# Nanobody design against an AMMECR1 domain-containing protein

The target is an AMMECR1 domain-containing protein from Atribacteria bacterium.

Target sequence: MKAKEESAYVRLARETVENYIKHGKIITPPLGLPEEMTNQKAGAFVSIKKFGNLRGCIGTFMPTQENIAQEIIKNAISAAVDDPRFSPVTVSELGDLIIFSSLF

Starting nanobody, numbered sequentially: QVQLQESGGGLVQAGGSLRLSCAASGRTSSIDYMAWFRQTPGKEREFVAAIRLGTGSTLYADSVKGRLTISRGNAKNTVSLQMNVLKPDDTAVYYCAALEANGDRLSHYWGQGTQVTVSS

Every structure and binding outcome here is a computed prediction, not a measurement.

## 1. R52H + G103Y + D104H

These swaps put ring side chains into CDR2 and CDR3. The starting nanobody, our initial template, has no reliable docking, so the old residues have no assignable contacts. The design ranks lower. It also fails to settle on the target, leaving no contacts to explain the result.

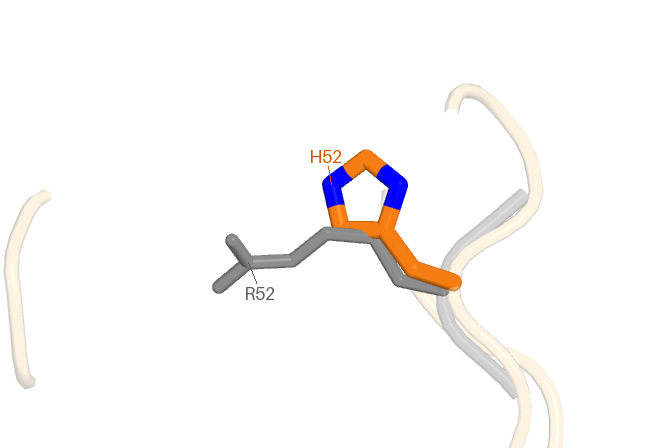
R52H with the old binder overlaid on the new pose, old side chain gray and new orange; target residues, blue in these close-ups, are too distant to appear. Only one of the repeated predictions is pictured each time, with dashes for its possible hydrogen bonds; a bond that most other predictions lack is treated as absent in the text.

## 2. A35S + R52A + H108D

Here CDR1 gains a hydroxyl, CDR2 loses an arginine and CDR3 gains an acid, all at positions without known partners. The result is a predicted loss. Placement remains uncertain, and no single swap can be blamed.

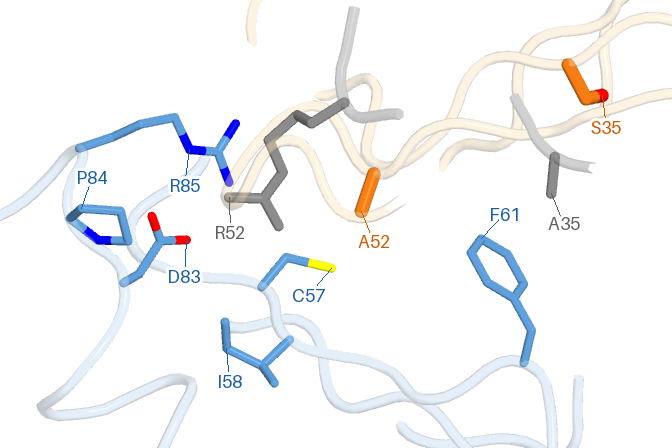
R52A and A35S with target C57, I58, F61 and D83 to R85.

## 3. A50G + R52I + A101R

Two CDR2 swaps remove a methyl and a charge, while CDR3 gains an arginine. Again the old contacts are unknown. This combination is predicted to weaken binding, and no dependable complex emerges to show why.

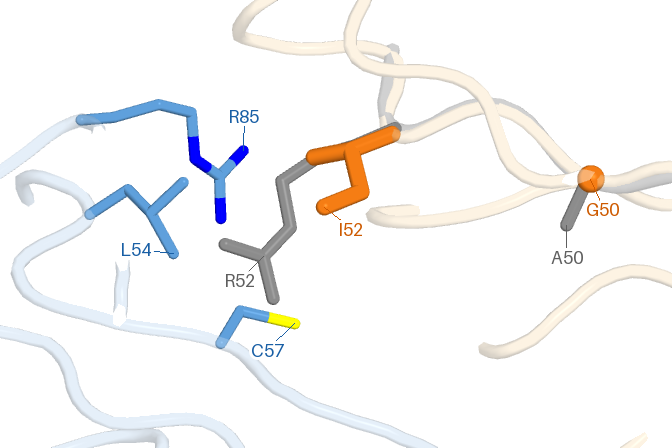
R52I and A50G near target L54, C57 and R85, with the old binder overlaid on the new pose.

## 4. R52Y + T55Y

Tyrosines replace two CDR2 residues that have no established contacts. The design ranks lower and its docking stays unresolved. Every design so far replaces R52, which hints that the arginine is useful, though other swaps always accompany it.

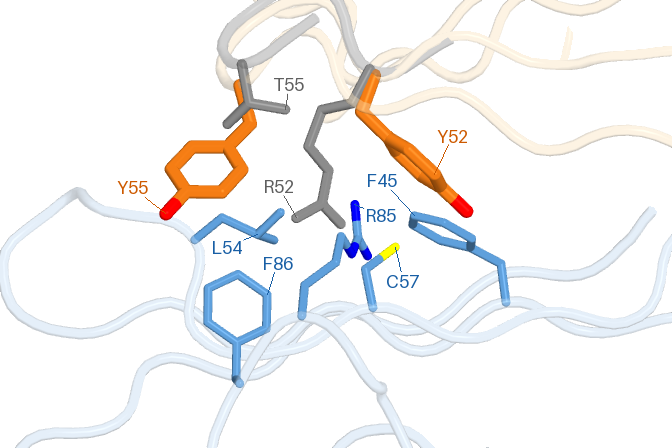
R52Y and T55Y near target F45, L54, C57, R85 and F86, with the old binder overlaid on the new pose.

## 5. T55K + H108N

T55 in CDR2 and H108 in CDR3 likewise have no defined partners. Swapping them gives a predicted gain, and this becomes the template.

There is now a credible complex. Binder N108 hydrogen-bonds to the backbone of target L103 and rests against target F104, while K55 finds no consistent partner. A small amide suits an exposed backbone, so N108 is the likelier contributor, although the swaps are not tested separately.

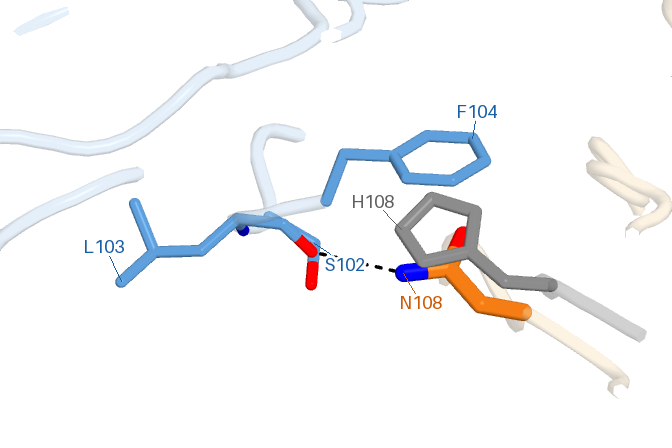
H108N with target S102, L103 and F104.

## 6. Y33H + L99D

Binder Y33 in CDR1 lies against target F45 and F61, and L99 in CDR3 against target F45 and F104. The predicted loss is large, and the nanobody no longer docks reliably. These phenylalanines form a greasy surface that probably suits neither a smaller, more polar ring nor a carboxylate.

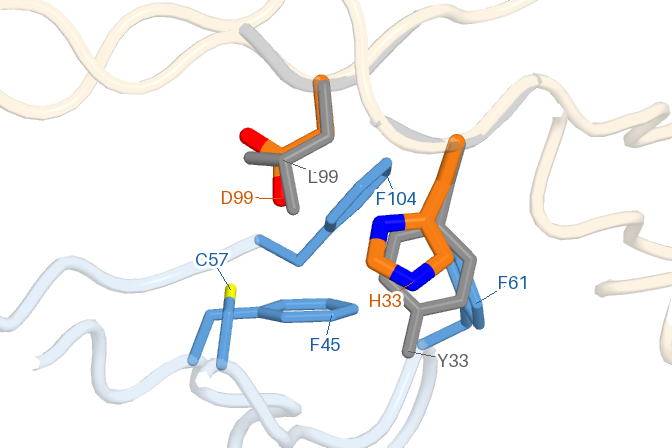
Y33H and L99D with target F45, C57, F61 and F104, the variant overlaid on the earlier pose.

## 7. K55D + G103D + R105G

Binder K55 has no regular partner. In CDR3, G103 grazes target K49 and F100, and R105 grazes F100. The trio is predicted to strengthen binding and becomes the template.

D103 forms a salt bridge with target K49, D55 brushes target P84 and R85, and G105 stays lightly against F100. Binder Y33 takes over from R52 in hydrogen-bonding to the target's C57 backbone, R52 settles against P84, and binder D104 loses its packing with F100. All three swaps make the binder more negative, which plausibly suits K49 and R85.

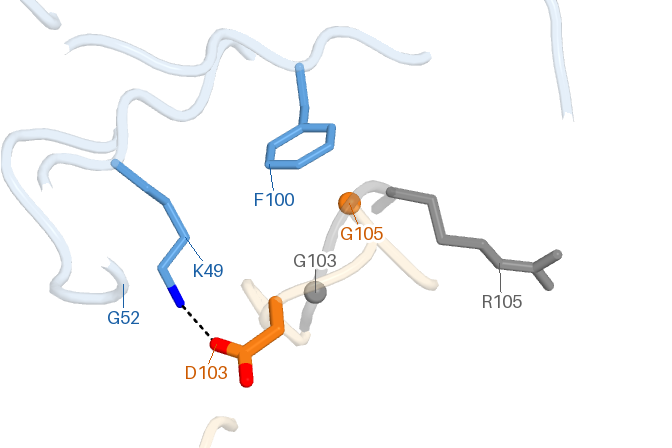
G103D and R105G with target K49, G52 and F100.

## 8. D32Q + A97W + D103Y

Binder D32 in CDR1 and D103 form salt bridges with target R85 and K49, respectively, while A97 in CDR3 sits against target F104. The design ranks far lower, with no trustworthy docking. Removing both acids probably hurts, and tryptophan may be too large for the alanine's space.

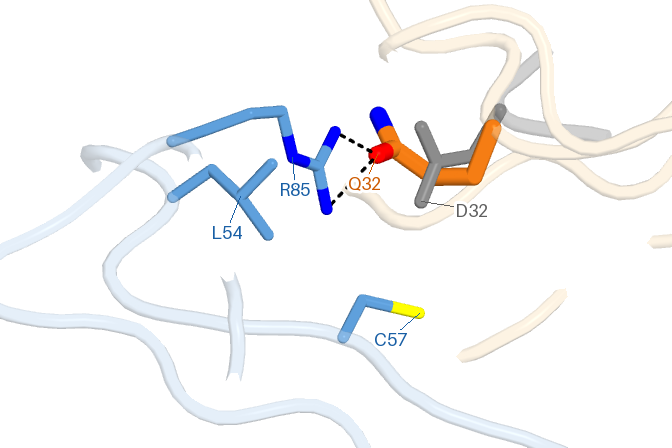
D32Q with target L54, C57 and R85.

## 9. D32G + R52Y

Binder D32 pairs with target R85. R52 pairs with target D83 and lies along P84 and R85, despite sharing the latter's charge. Replacing both is predicted to be strongly deleterious.

Y52 hydrogen-bonds to R85, but G32 holds nothing, and binder Y33 loses its bond to target C57. One new hydrogen bond apparently cannot replace all this.

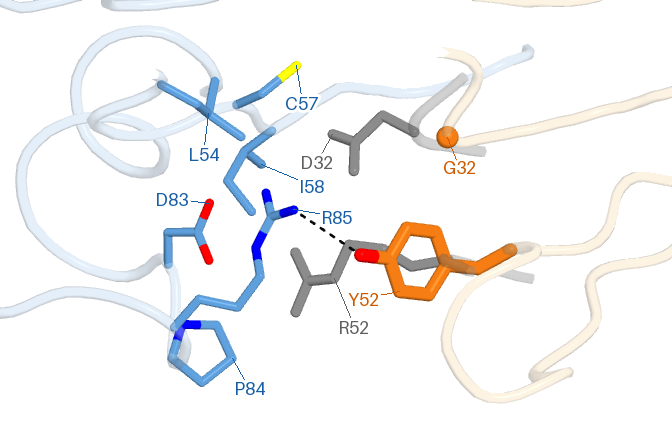
R52Y and D32G with target L54, C57, I58 and D83 to R85.

## 10. R52E

This swap reverses the charge of the binder arginine that touches target D83, P84 and R85. It is predicted to weaken binding.

E52 does form a salt bridge with R85, but the arginine's contacts disappear, as do binder D32's bridge to R85 and Y33's bond to target C57. The glutamate seems to displace an existing partner of R85, so the new ion pair adds little.

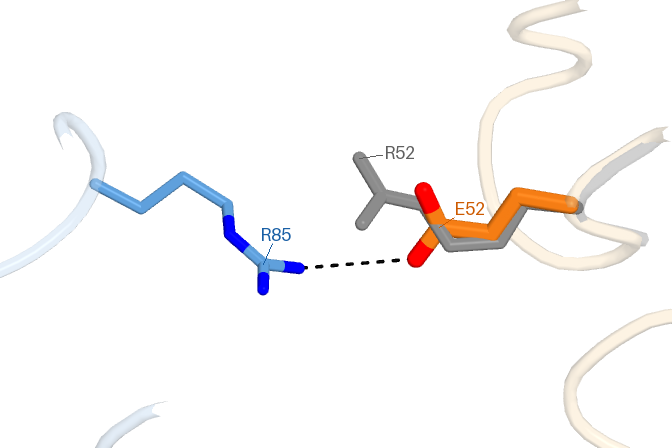
R52E with target R85, the old binder overlaid on the new pose.

## 11. Y33I + G105V

Binder Y33 contacts target F45 and F61 and bonds to the C57 backbone, while G105 only skims target F100. A large predicted loss follows, and the docking becomes uncertain. Isoleucine is hydrophobic but lacks tyrosine's ring and hydroxyl. Valine may also strain a CDR3 conformation that glycine allows.

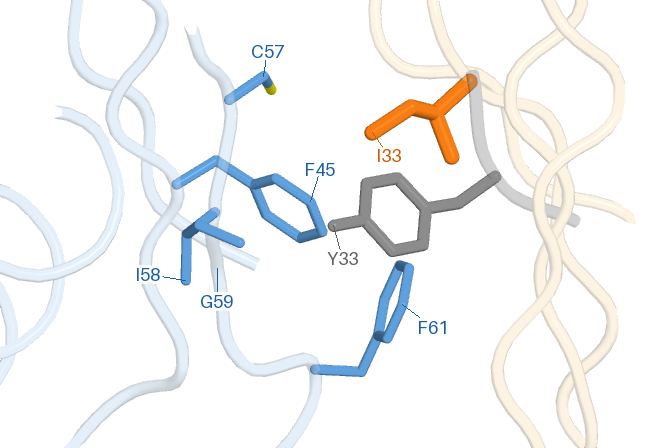
Y33I with target F45, C57, I58, G59 and F61.

## 12. L99V + D103F + N108M

Binder L99 touches target F45 and F104, D103 pairs with target K49, and N108 engages target L103 and F104. This design ranks much lower.

The nanobody shifts, leaving V99 against target F61. F103 meets target K49 and G52, with a backbone hydrogen bond to K49 but no salt bridge. M108 keeps F104 but drops the bond to L103. Binder Y33 and R52 also lose their links to target C57 and D83. New packing elsewhere, including binder L59 against target M62, apparently cannot offset the lost polar contacts.

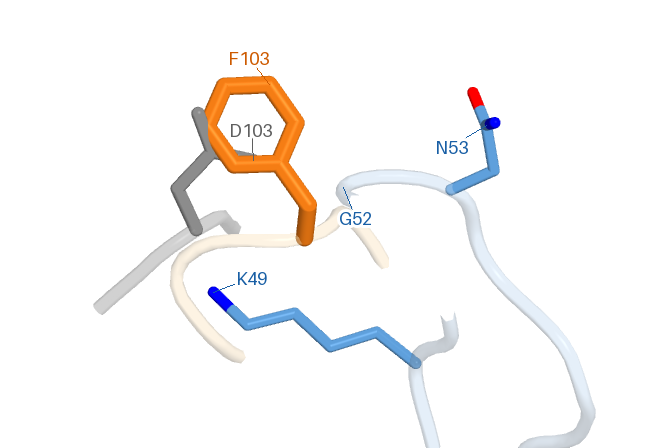
D103F with target K49, G52 and N53.

## 13. D55F + L99D

Binder D55 only brushes target P84 and R85, whereas L99 spans target F45 and F104. The pair is predicted to weaken binding sharply.

F55 lies against R85, and D99 retains only F45. Binder L106 picks up target Y9 and L103, but three binder contacts go: Y33 to C57, R52 to P84 and D103 to K49. As in design 6, a charge among the phenylalanines is the main suspect.

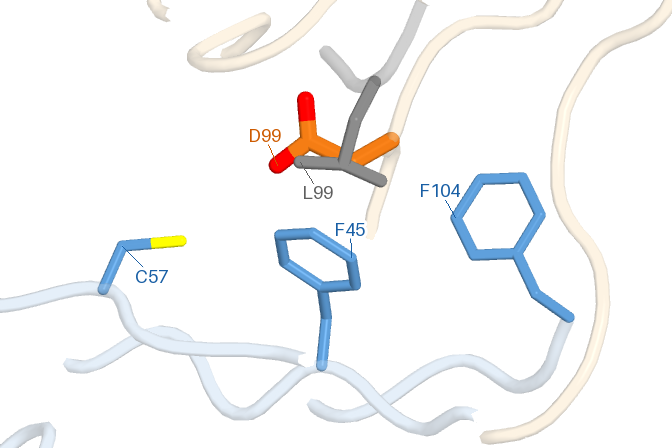
L99D with target F45, C57 and F104.

## 14. G54S

Binder G54 in CDR2 makes no lasting contact with the target. Serine here is predicted to be beneficial and joins the template.

S54 hydrogen-bonds to target R85, probably the source of the gain, since a short hydroxyl can accept a bond from arginine with little added bulk. Binder R52 loses its salt bridge to target D83, so that pair looks dispensable.

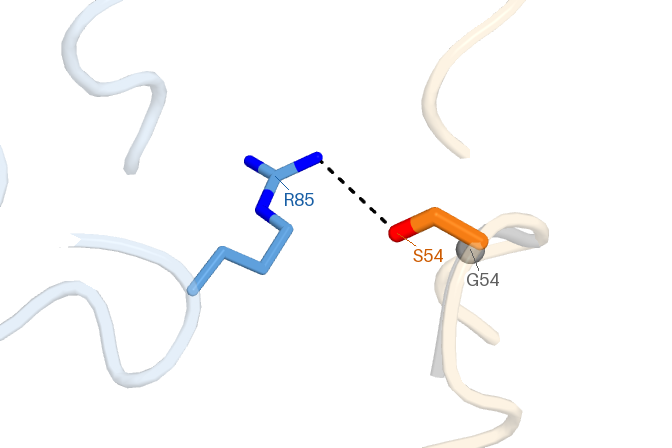
G54S with target R85.

## 15. A101G

Binder A101 in CDR3 lightly touches target S47, K49, L54 and C57. Removing its methyl produces a large predicted loss.

G101 only grazes K49, although binder N102 gains a backbone hydrogen bond to that lysine. The methyl probably fills a little space at the interface, and glycine may also loosen the loop.

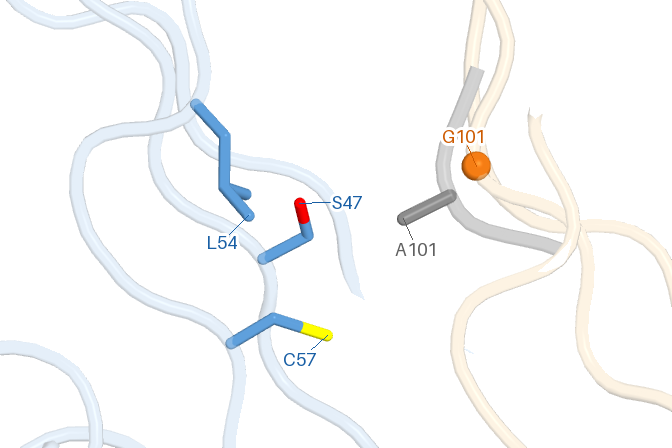
A101G with target S47, L54 and C57.

## 16. G105S + L106A

Binder G105 skims target F100, while its CDR3 neighbor L106 covers target F45, S47, F100, S101 and S102. The design ranks far below the template.

S105 still only skims F100. A106 keeps F100 and makes a backbone hydrogen bond to S102, but gives up the rest. Binder Y33 loses its bond to target C57, and R52 its packing with P84 and R85. Shortening the leucine is the likelier cause, though replacing glycine may contribute.

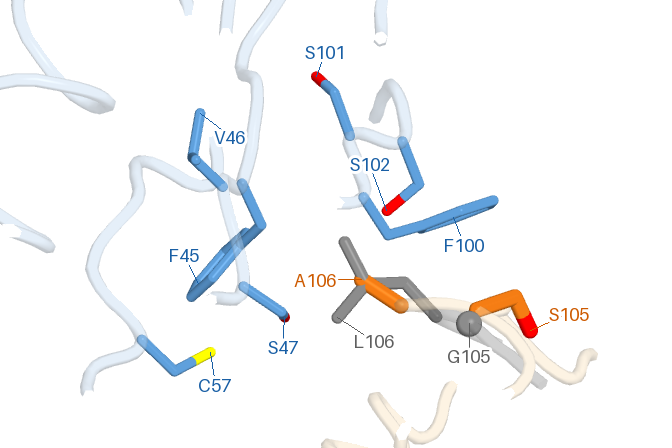
L106A and G105S with target F45 to S47, C57 and F100 to S102.

## 17. L99R + D104I

Binder L99 sits against target F45 and F104, and D104 has only a glancing contact with target F100. These swaps are predicted to be strongly deleterious, and no convincing docking remains. Positive charge at 99 seems as poorly suited as negative charge, though I104 may share the blame.

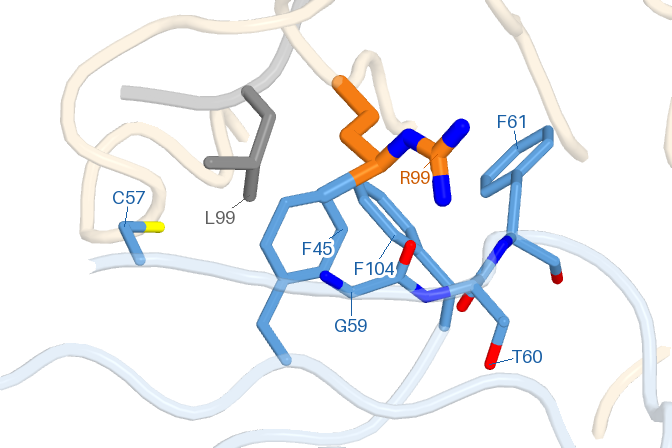
L99R with target F45, C57, G59 to F61 and F104.

## 18. S29G + A101V

Binder S29 in CDR1 has no stable partner, and A101 just reaches target S47, K49, L54 and C57. The outcome is a predicted gain, and both swaps are kept.

G29 remains out of contact, while V101 fits snugly against S47, L54 and C57. Together with design 15, this suggests that the spot rewards a little more nonpolar bulk, although an effect of S29G cannot be excluded.

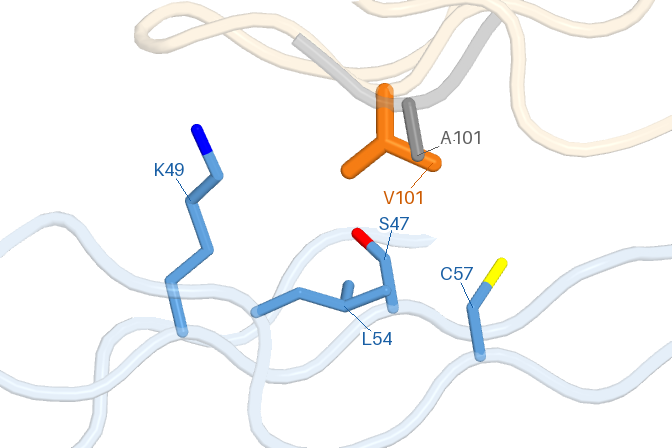
A101V with target S47, K49, L54 and C57.

## What the target wants from a binder

Design 18 is the best overall, ranking far above the start with a confidently predicted interface. It carries S29G + G54S + T55D + A101V + G103D + R105G + H108N.

Final sequence: QVQLQESGGGLVQAGGSLRLSCAASGRTGSIDYMAWFRQTPGKEREFVAAIRLSDGSTLYADSVKGRLTISRGNAKNTVSLQMNVLKPDDTAVYYCAALEVNDDGLSNYWGQGTQVTVSS

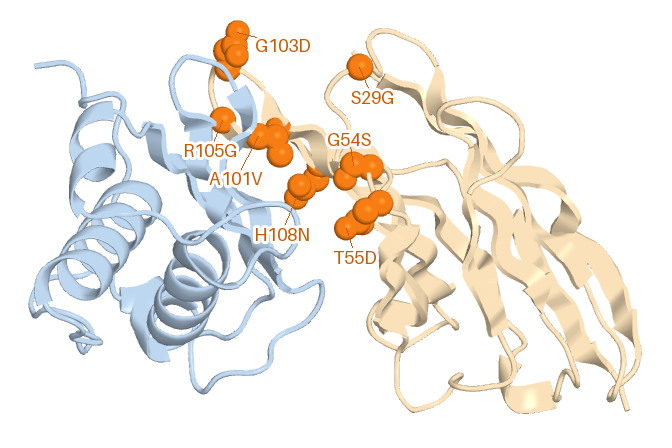
The final complex, target pale blue and binder pale orange, with side chains that differ from the start as orange spheres.

The predictions favor nonpolar cover for target F45, F61 and F104. Binder Y33, L99 and L106 meet F45, with the tyrosine also bonding to the C57 backbone. A35, A50 and framework F37 and F47 surround F61, while F37, A97, L99 and framework W110 meet F104. Nearby, a compact hydrophobe such as V101 suits target S47, L54 and C57.

Around this core, the models prefer specific polar partners: an acid at binder 103 for target K49, an acid at 32 and a serine at 54 for target R85, and an asparagine at 108 for the target's L103 backbone. Arginine at 52, lying along P84 and R85, ranks above glutamate despite its charge.

The predictions argue most directly against A101G and R52E. Combined swaps also suggest avoiding charge at 99, replacement of Y33, a shorter side chain at 106, and loss of the acids at 32 and 103.